# Fitting an antibody to a UmuC domain-containing protein

The binder, an antibody Fv, covers a mostly helical surface of a UmuC domain-containing protein from malvids, rich in glutamates and dotted with tyrosines and arginines. All structures and binding effects described here are computed, not measured.

Target sequence: MPGFIACKLCPELIFVPTDFKKYNYYSDLTRKVFRNYDPNFMAASLDEAYLDITEVCRERGITSAEIAEELRSRVYEETGLTCSAGVAANRLLAKVLLDVS

Starting antibody: VH: DVQLQESGPSLVKPSQTLSLTCSVTGDSIEYRFWSWIRKFPGNRLEYMGYVGYNGGTSYNPSLKSRISITRDTSKNQYYLDLNSVTTEDTATYYCANFPFKYWGQGTLVTVSA VL: DIVLTQSPATLSVTPGNSVSLSCRASQSVSTALHWYQQKSHESPRLLIKYASLRESGIPSRFRGRGRGTRFRLSINSVETEDFGMYFCQQSRSHPPTFGGGTKLEIK

A model of the two together, with the target as the first chain:
Amino acid sequence: MPGFIACKLCPELIFVPTDFKKYNYYSDLTRKVFRNYDPNFMAASLDEAYLDITEVCRERGITSAEIAEELRSRVYEETGLTCSAGVAANRLLAKVLLDVS
Amino acid sequence: DVQLQESGPSLVKPSQTLSLTCSVTGDSIEYRFWSWIRKFPGNRLEYMGYVGYNGGTSYNPSLKSRISITRDTSKNQYYLDLNSVTTEDTATYYCANFPFKYWGQGTLVTVSA
Amino acid sequence: DIVLTQSPATLSVTPGNSVSLSCRASQSVSTALHWYQQKSHESPRLLIKYASLRESGIPSRFRGRGRGTRFRLSINSVETEDFGMYFCQQSRSHPPTFGGGTKLEIK
């Protein structure tokens, strides 16, 4: 059962001109959402993070795919930005799945 | 503390444009999605559309030919224009953020000859 | 559009008893189902987001569960302040849609 999500904010944000203040603002909003799923999530950068969702999947009785969809929806609702997600049993594989999507 | 307040006419004649304003305090409209929702007689709620962070809009397809949602970040206000109204557009109109956590108090708009 | 069907249309209850309200979606909404309360002459109030996540300030007697097409809102030990309309709303598919509501009234 996959227990990890690798999540990356939308590619348009990566290519947006250097308004660092707005970029940090959206990263902070996104991280507030992430804390609801893994309070100890790993921030790989301002736009990329890894979450261990094993416990929230168990607690809510929902699949990792459903959590990933919910997480992407909440990020969009809070920021207006889309994000990509890879879901797998470990962090490395979740990152690989994120990168091919 | 985010607060929203609708303003505009309570009576509009058929075929005219219904225009409403939502004034927002406690947050900048630059950073969130801001929506309009209406409640018809008989308790039916309908999402109308929103304006987003970058000024982009999303509209209910049922209204797309008649609806326009715009904003003015300097006034911290956003607006609803609904063209060519009929008596079927009589409803209580709410402004709300998206997702719908913060709501205005609502304003009843009656469309009548 | 996704149709949300709420049942029952009206639910009469004596304060202190518990109730459960149903919302069914015409197709899966995953977990993107939210619950609102609306009392007479008031704006809707968000109670539960994403099926089971209670909004800040909402009493713990309100509990949501479900996924896919079947969702329920439970109110344990109904208080007099709980009477009013309850709506479900989905946000998975555009446009967001609302259920027809359940009226919770005093028995």

Numbering is sequential along each chain. Initially, the heavy chain meets target K22, Y25, Y26, Y76, E77 and G80, while the light chain covers target R60, I62 and the helical face from E66 to E77. Each variant is built on, and compared with, the best design so far, called the template.

## Variant 1

After heavy-chain Y to F at position 53 and P to E at 99, plus light-chain L to Q at 53, how well does the antibody bind? Probably far less well. No reliable pose emerges, but heavy-chain P99 lies against target E77, which might repel a glutamate.

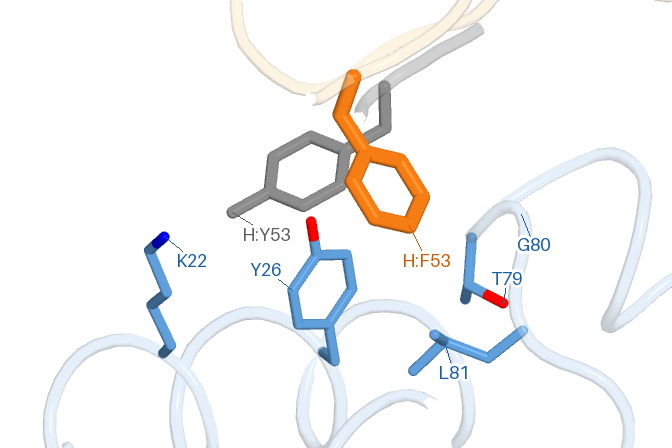
Heavy-chain Y to F at 53, old side chain gray and new orange, with target K22, Y26 and L81 in blue. The close-ups each come from a single predicted structure, whose polar contacts are dashed; the description keeps to bonds found in a majority of the models.

## Variant 2

What do heavy-chain Y to F at position 53 and light-chain S to R at 91 and R to I at 92 do to binding? They greatly impair predicted binding. The pose is uncertain, though isoleucine cannot keep light-chain R92's salt bridge to target E69.

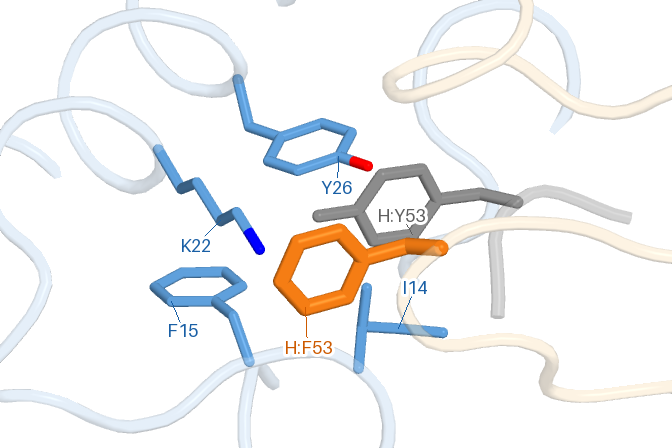
Heavy-chain Y to F at 53, with target F15, K22 and Y26.

## Variant 3

Is binding gained or reduced with heavy-chain R to G at position 32 and Y to F at 50, plus light-chain L to I at 53? Neither, by prediction, so the template stays. Phenylalanine loses the hydrogen bond to target Y76, while isoleucine preserves packing against target R60. New contacts elsewhere with target Y26 and R60 may compensate.

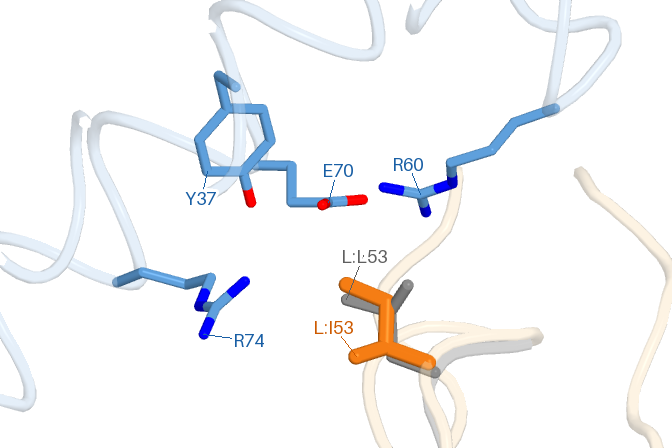
Light-chain L to I at 53, with target R60 and R74.

## Variant 4

After heavy-chain F to H at position 33 and Y to Q at 53, plus light-chain R to K at 92, how well does the antibody bind? Probably less well. Glutamine hydrogen-bonds to target Y26 and lysine still pairs with target E69. Histidine, however, gives up packing against target E77 and G80, a possible cost in this combination.

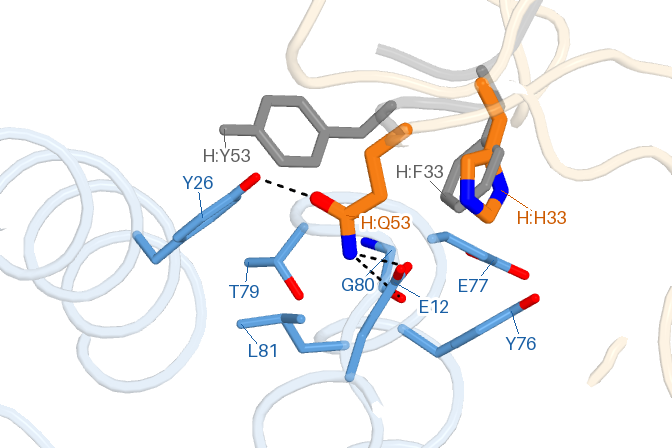
Heavy-chain Y to Q at 53 and F to H at 33, with target Y26, Y76 and E77.

## Variant 5

What do heavy-chain Y to R at position 53 and light-chain Y to L at 50 do? They severely impair modelled binding, leaving the pose unresolved. Leucine lacks the ring that rests against target E70 and R74 and the hydroxyl suited to bonding with E77, which may contribute.

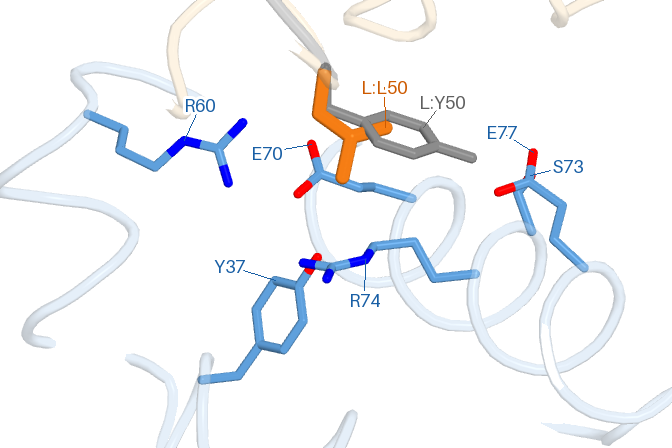
Light-chain Y to L at 50, overlaid on the template's pose, with target E70, R74 and E77.

## Variant 6

Is binding gained or reduced with heavy-chain F to L at position 33 and light-chain Y to S at 50, S to T at 52 and L to M at 53? Sharply reduced, by prediction. No dependable pose results, perhaps because aromatic rings contacting target E77 vanish from both chains.

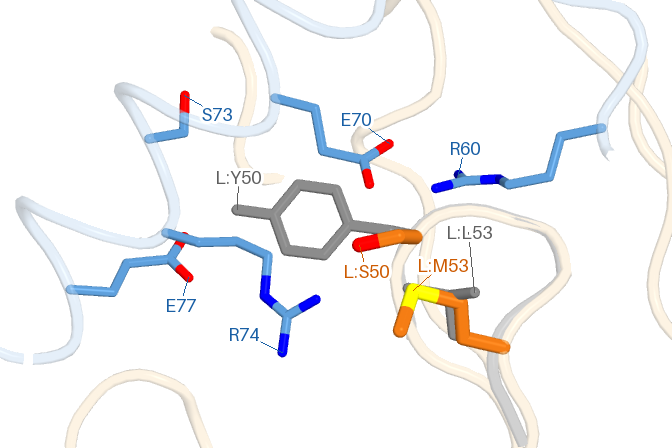
Light-chain Y to S at 50 and L to M at 53, overlaid on the template's pose, with target R60 and E77.

## Variant 7

After heavy-chain R to Q at position 32 and P to A at 99, plus light-chain L to I at 53 and R to K at 92, how well does the antibody bind? Probably far less well. Its placement is uncertain, and the old contacts do not explain so large a loss.

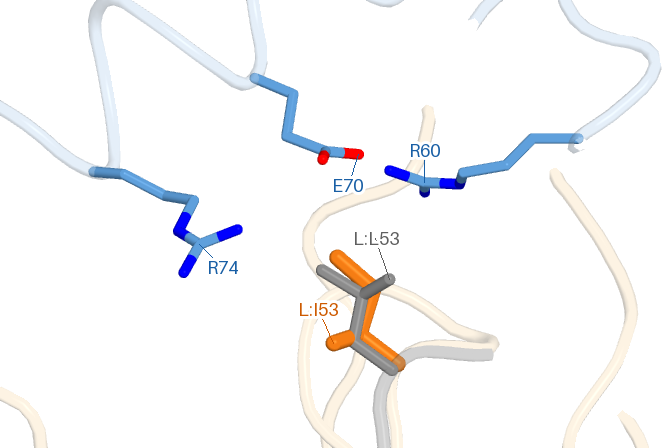
Light-chain L to I at 53, with target R60, E70 and R74.

## Variant 8

What do heavy-chain E to L at position 30, Y to L at 31 and F to Y at 98, plus light-chain S to E at 30, do? They strongly impair predicted binding. Without a trustworthy pose, suspects include the forfeited salt bridge from heavy-chain E30 to target K22 and the new light-chain acid near target E66 and E69.

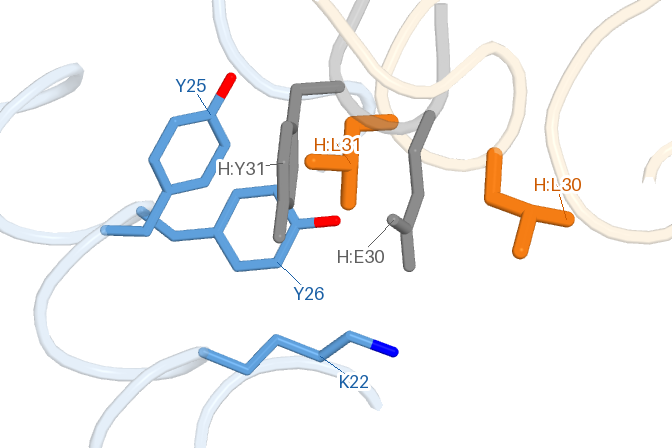
Heavy-chain E to L at 30 and Y to L at 31, with target K22 and Y25.

## Variant 9

Is binding gained or reduced with light-chain T to R at position 31, S to W at 52 and L to Y at 53? Much reduced in the prediction, with no settled pose. The larger side chains may crowd target R60 and disrupt threonine's fit against target I62 and E70.

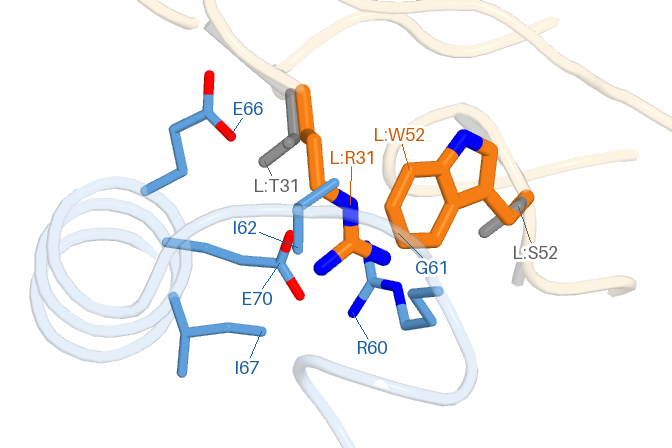
Light-chain T to R at 31 and S to W at 52, overlaid on the template's pose, with target R60, I62 and E70.

## Variant 10

After heavy-chain F to H at position 33 and P to A at 99, plus light-chain A to M at 51, how well does the antibody bind? Probably better, and this becomes the template. Histidine hydrogen-bonds to the target G80 backbone, heavy-chain A99 only grazes target E77, and methionine reaches hydrophobic target I62. Heavy-chain Y31 and R32 also gain hydrogen bonds. Both heavy-chain substitutions appear in earlier losing variants, so context seems to matter.

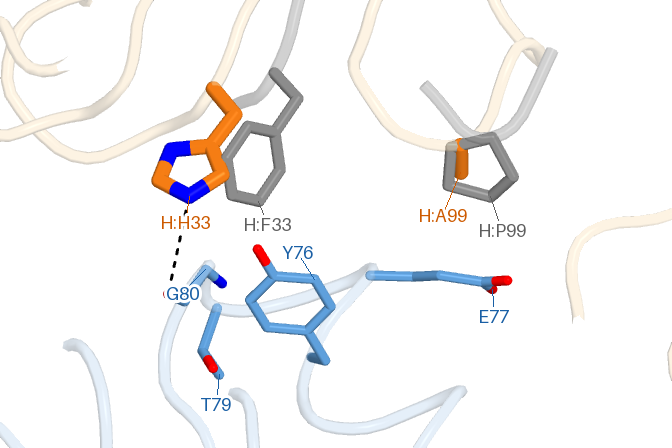
Heavy-chain F to H at 33 and P to A at 99, with target E77 and G80.

## Variant 11

What do heavy-chain Y to N at position 53 and F to P at 98, plus light-chain A to L at 32 and L to I at 53, do? They enhance predicted binding and all carry forward. Light-chain L32 reaches target E70 and S73, which alanine does not, and heavy-chain R32 engages target T79 and the E78 backbone. These gains may outweigh lost aromatic packing against target L13, L81, Y76 and E77.

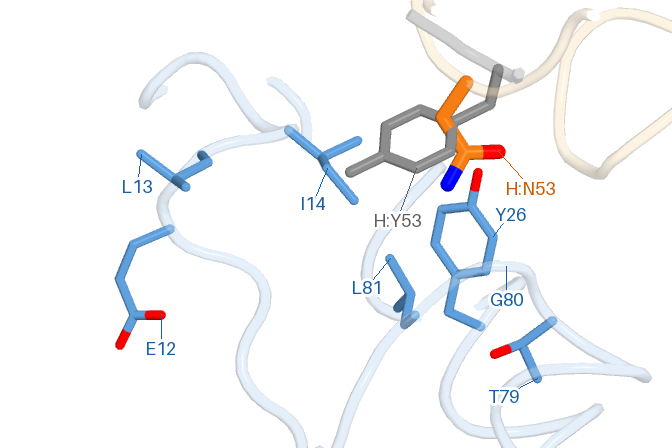
Heavy-chain Y to N at 53, with target L13, Y26 and L81.

## Variant 12

Is binding gained or reduced with heavy-chain N to L at position 53 and N to D at 54, plus light-chain M to I at 51? Probably neither, and the template stays. Leucine's new packing against target L13 may offset the lost hydrogen bond to target K22 and lost packing against I62.

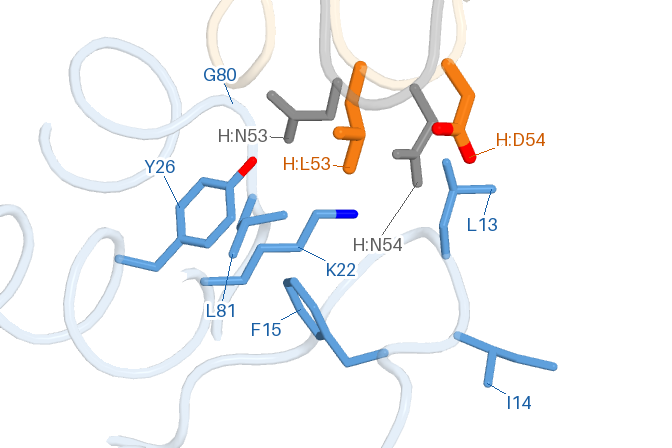
Heavy-chain N to L at 53 and N to D at 54, with target L13 and K22.

## Variant 13

After heavy-chain Y to R at position 31 and light-chain L to Q at 32, Y to I at 50 and I to D at 53, how well does the antibody bind? Probably far less well. No clear pose forms, plausibly because packing around target Y25, R60 and E70 is disturbed simultaneously.

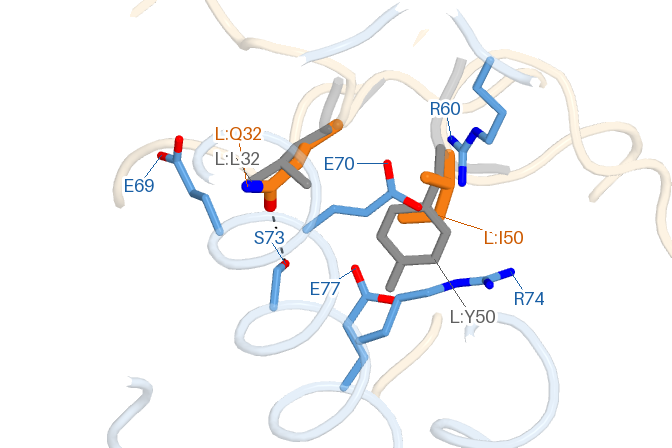
Light-chain Y to I at 50 and L to Q at 32, with target E70, S73 and R74.

## Variant 14

What do heavy-chain R to N at position 32 and light-chain T to N at 31 and Y to H at 50 do? They greatly impair computed binding. Histidine still lies against target E70 and R74. However, the heavy-chain asparagine loses target L29 and the E78 salt bridge, and the light-chain asparagine loses target I62, suggesting that new backbone hydrogen bonds cannot compensate.

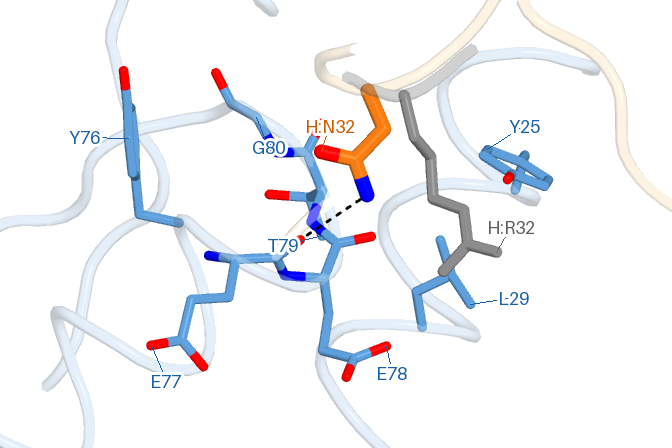
Heavy-chain R to N at 32, with target L29, E78 and T79.

## Variant 15

Is binding gained or reduced with light-chain S to D at position 52 and P to K at 96? Gained, by prediction, and both enter the template. Where there was little or no contact, aspartate forms a salt bridge with target R60 and lysine with target E77. Charge matching probably helps, though neither substitution is tested alone.

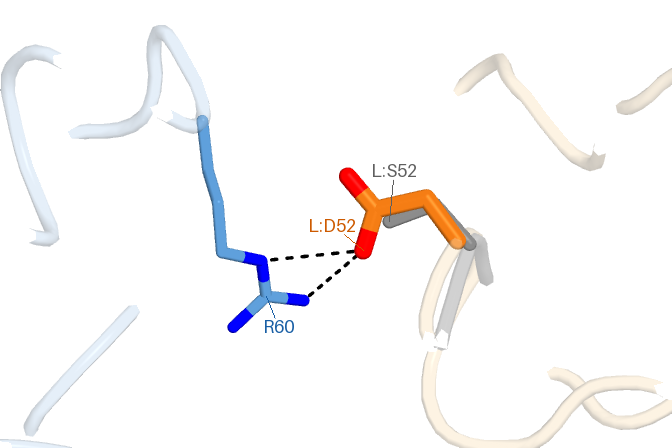
Light-chain S to D at 52, with target R60.

## Variant 16

After heavy-chain D to S at position 27 and Y to V at 31, how well does the antibody bind? Probably about as well, so the template stays. The aspartate only brushes target Y25, and valine keeps hydrophobic contact with target Y25 and Y26, which apparently suffices despite losing K22.

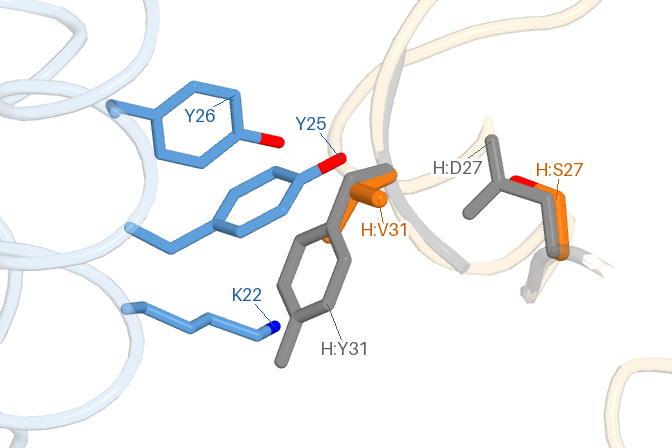
Heavy-chain Y to V at 31 and D to S at 27, with target K22, Y25 and Y26.

## Variant 17

What do light-chain Y to F at position 50, R to L at 92 and K to L at 96 do? They impair predicted binding. Phenylalanine retains the tyrosine's contacts, so the likelier cause is that the leucines cannot form salt bridges with target E69 and E77.

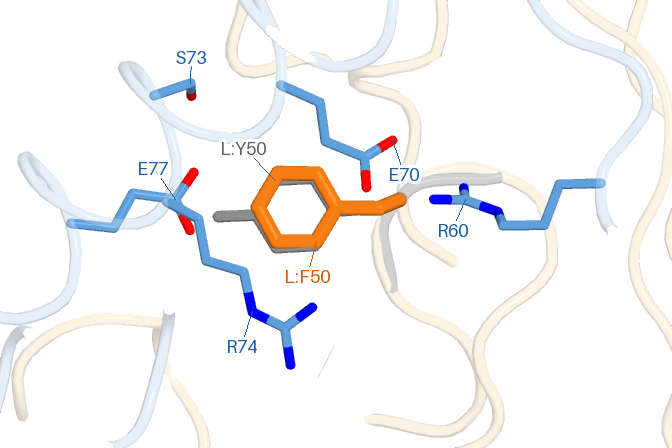
Light-chain Y to F at 50, with target R60, E70 and R74.

## Variant 18

Is binding gained or reduced with heavy-chain R to S at position 32 and light-chain S to Y at 91? Reduced, by prediction. Serine bonds to the target backbone but cannot reach target Y25 and L29, and tyrosine's new packing against target E77 seems insufficient compensation.

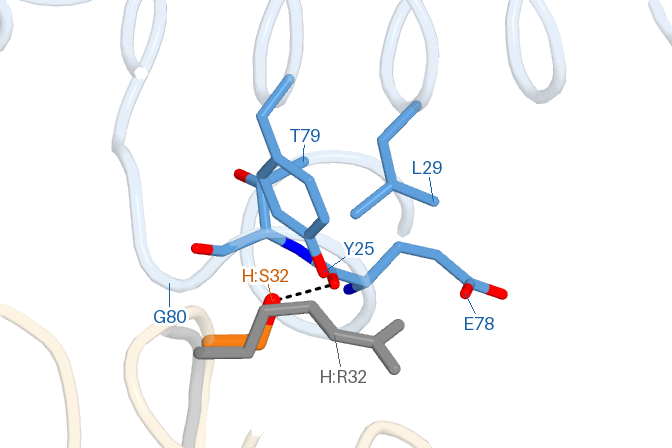
Heavy-chain R to S at 32, with target Y25, L29 and E78.

## What this target wants

Variant 15 is the best overall, incorporating the substitutions of variants 10 and 11, and is predicted to bind far better than the starting antibody, with a confidently modelled interface.

Final antibody: VH: DVQLQESGPSLVKPSQTLSLTCSVTGDSIEYRHWSWIRKFPGNRLEYMGYVGNNGGTSYNPSLKSRISITRDTSKNQYYLDLNSVTTEDTATYYCANPAFKYWGQGTLVTVSA VL: DIVLTQSPATLSVTPGNSVSLSCRASQSVSTLLHWYQQKSHESPRLLIKYMDIRESGIPSRFRGRGRGTRFRLSINSVETEDFGMYFCQQSRSHPKTFGGGTKLEIK

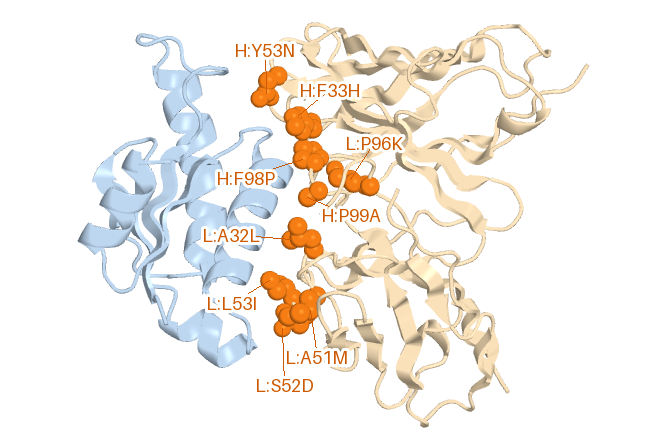
The final complex, target pale blue and binder pale orange, with side chains that differ from the start as orange spheres.

On the light chain, the predictions favor complementary charges: an acid at 52 for target R60, and bases at 67, 92 and 96 for target E66, E69 and E77. Between these, light-chain T31, L32, Y50 and I53 supply packing. Every variant replacing that tyrosine fares worse, although always alongside other substitutions.

On the heavy chain, they favor a hydrophobic side chain at 31 against target Y25 and Y26 and, in the later templates, a long arginine at 32 spanning target Y25, L29, E78 and T79. Heavy-chain H33 and Y50 meet target Y76.

The predictions argue against adding acids beside the target's glutamates, removing the bases that pair with them, or enlarging several side chains at once around target R60 and I62.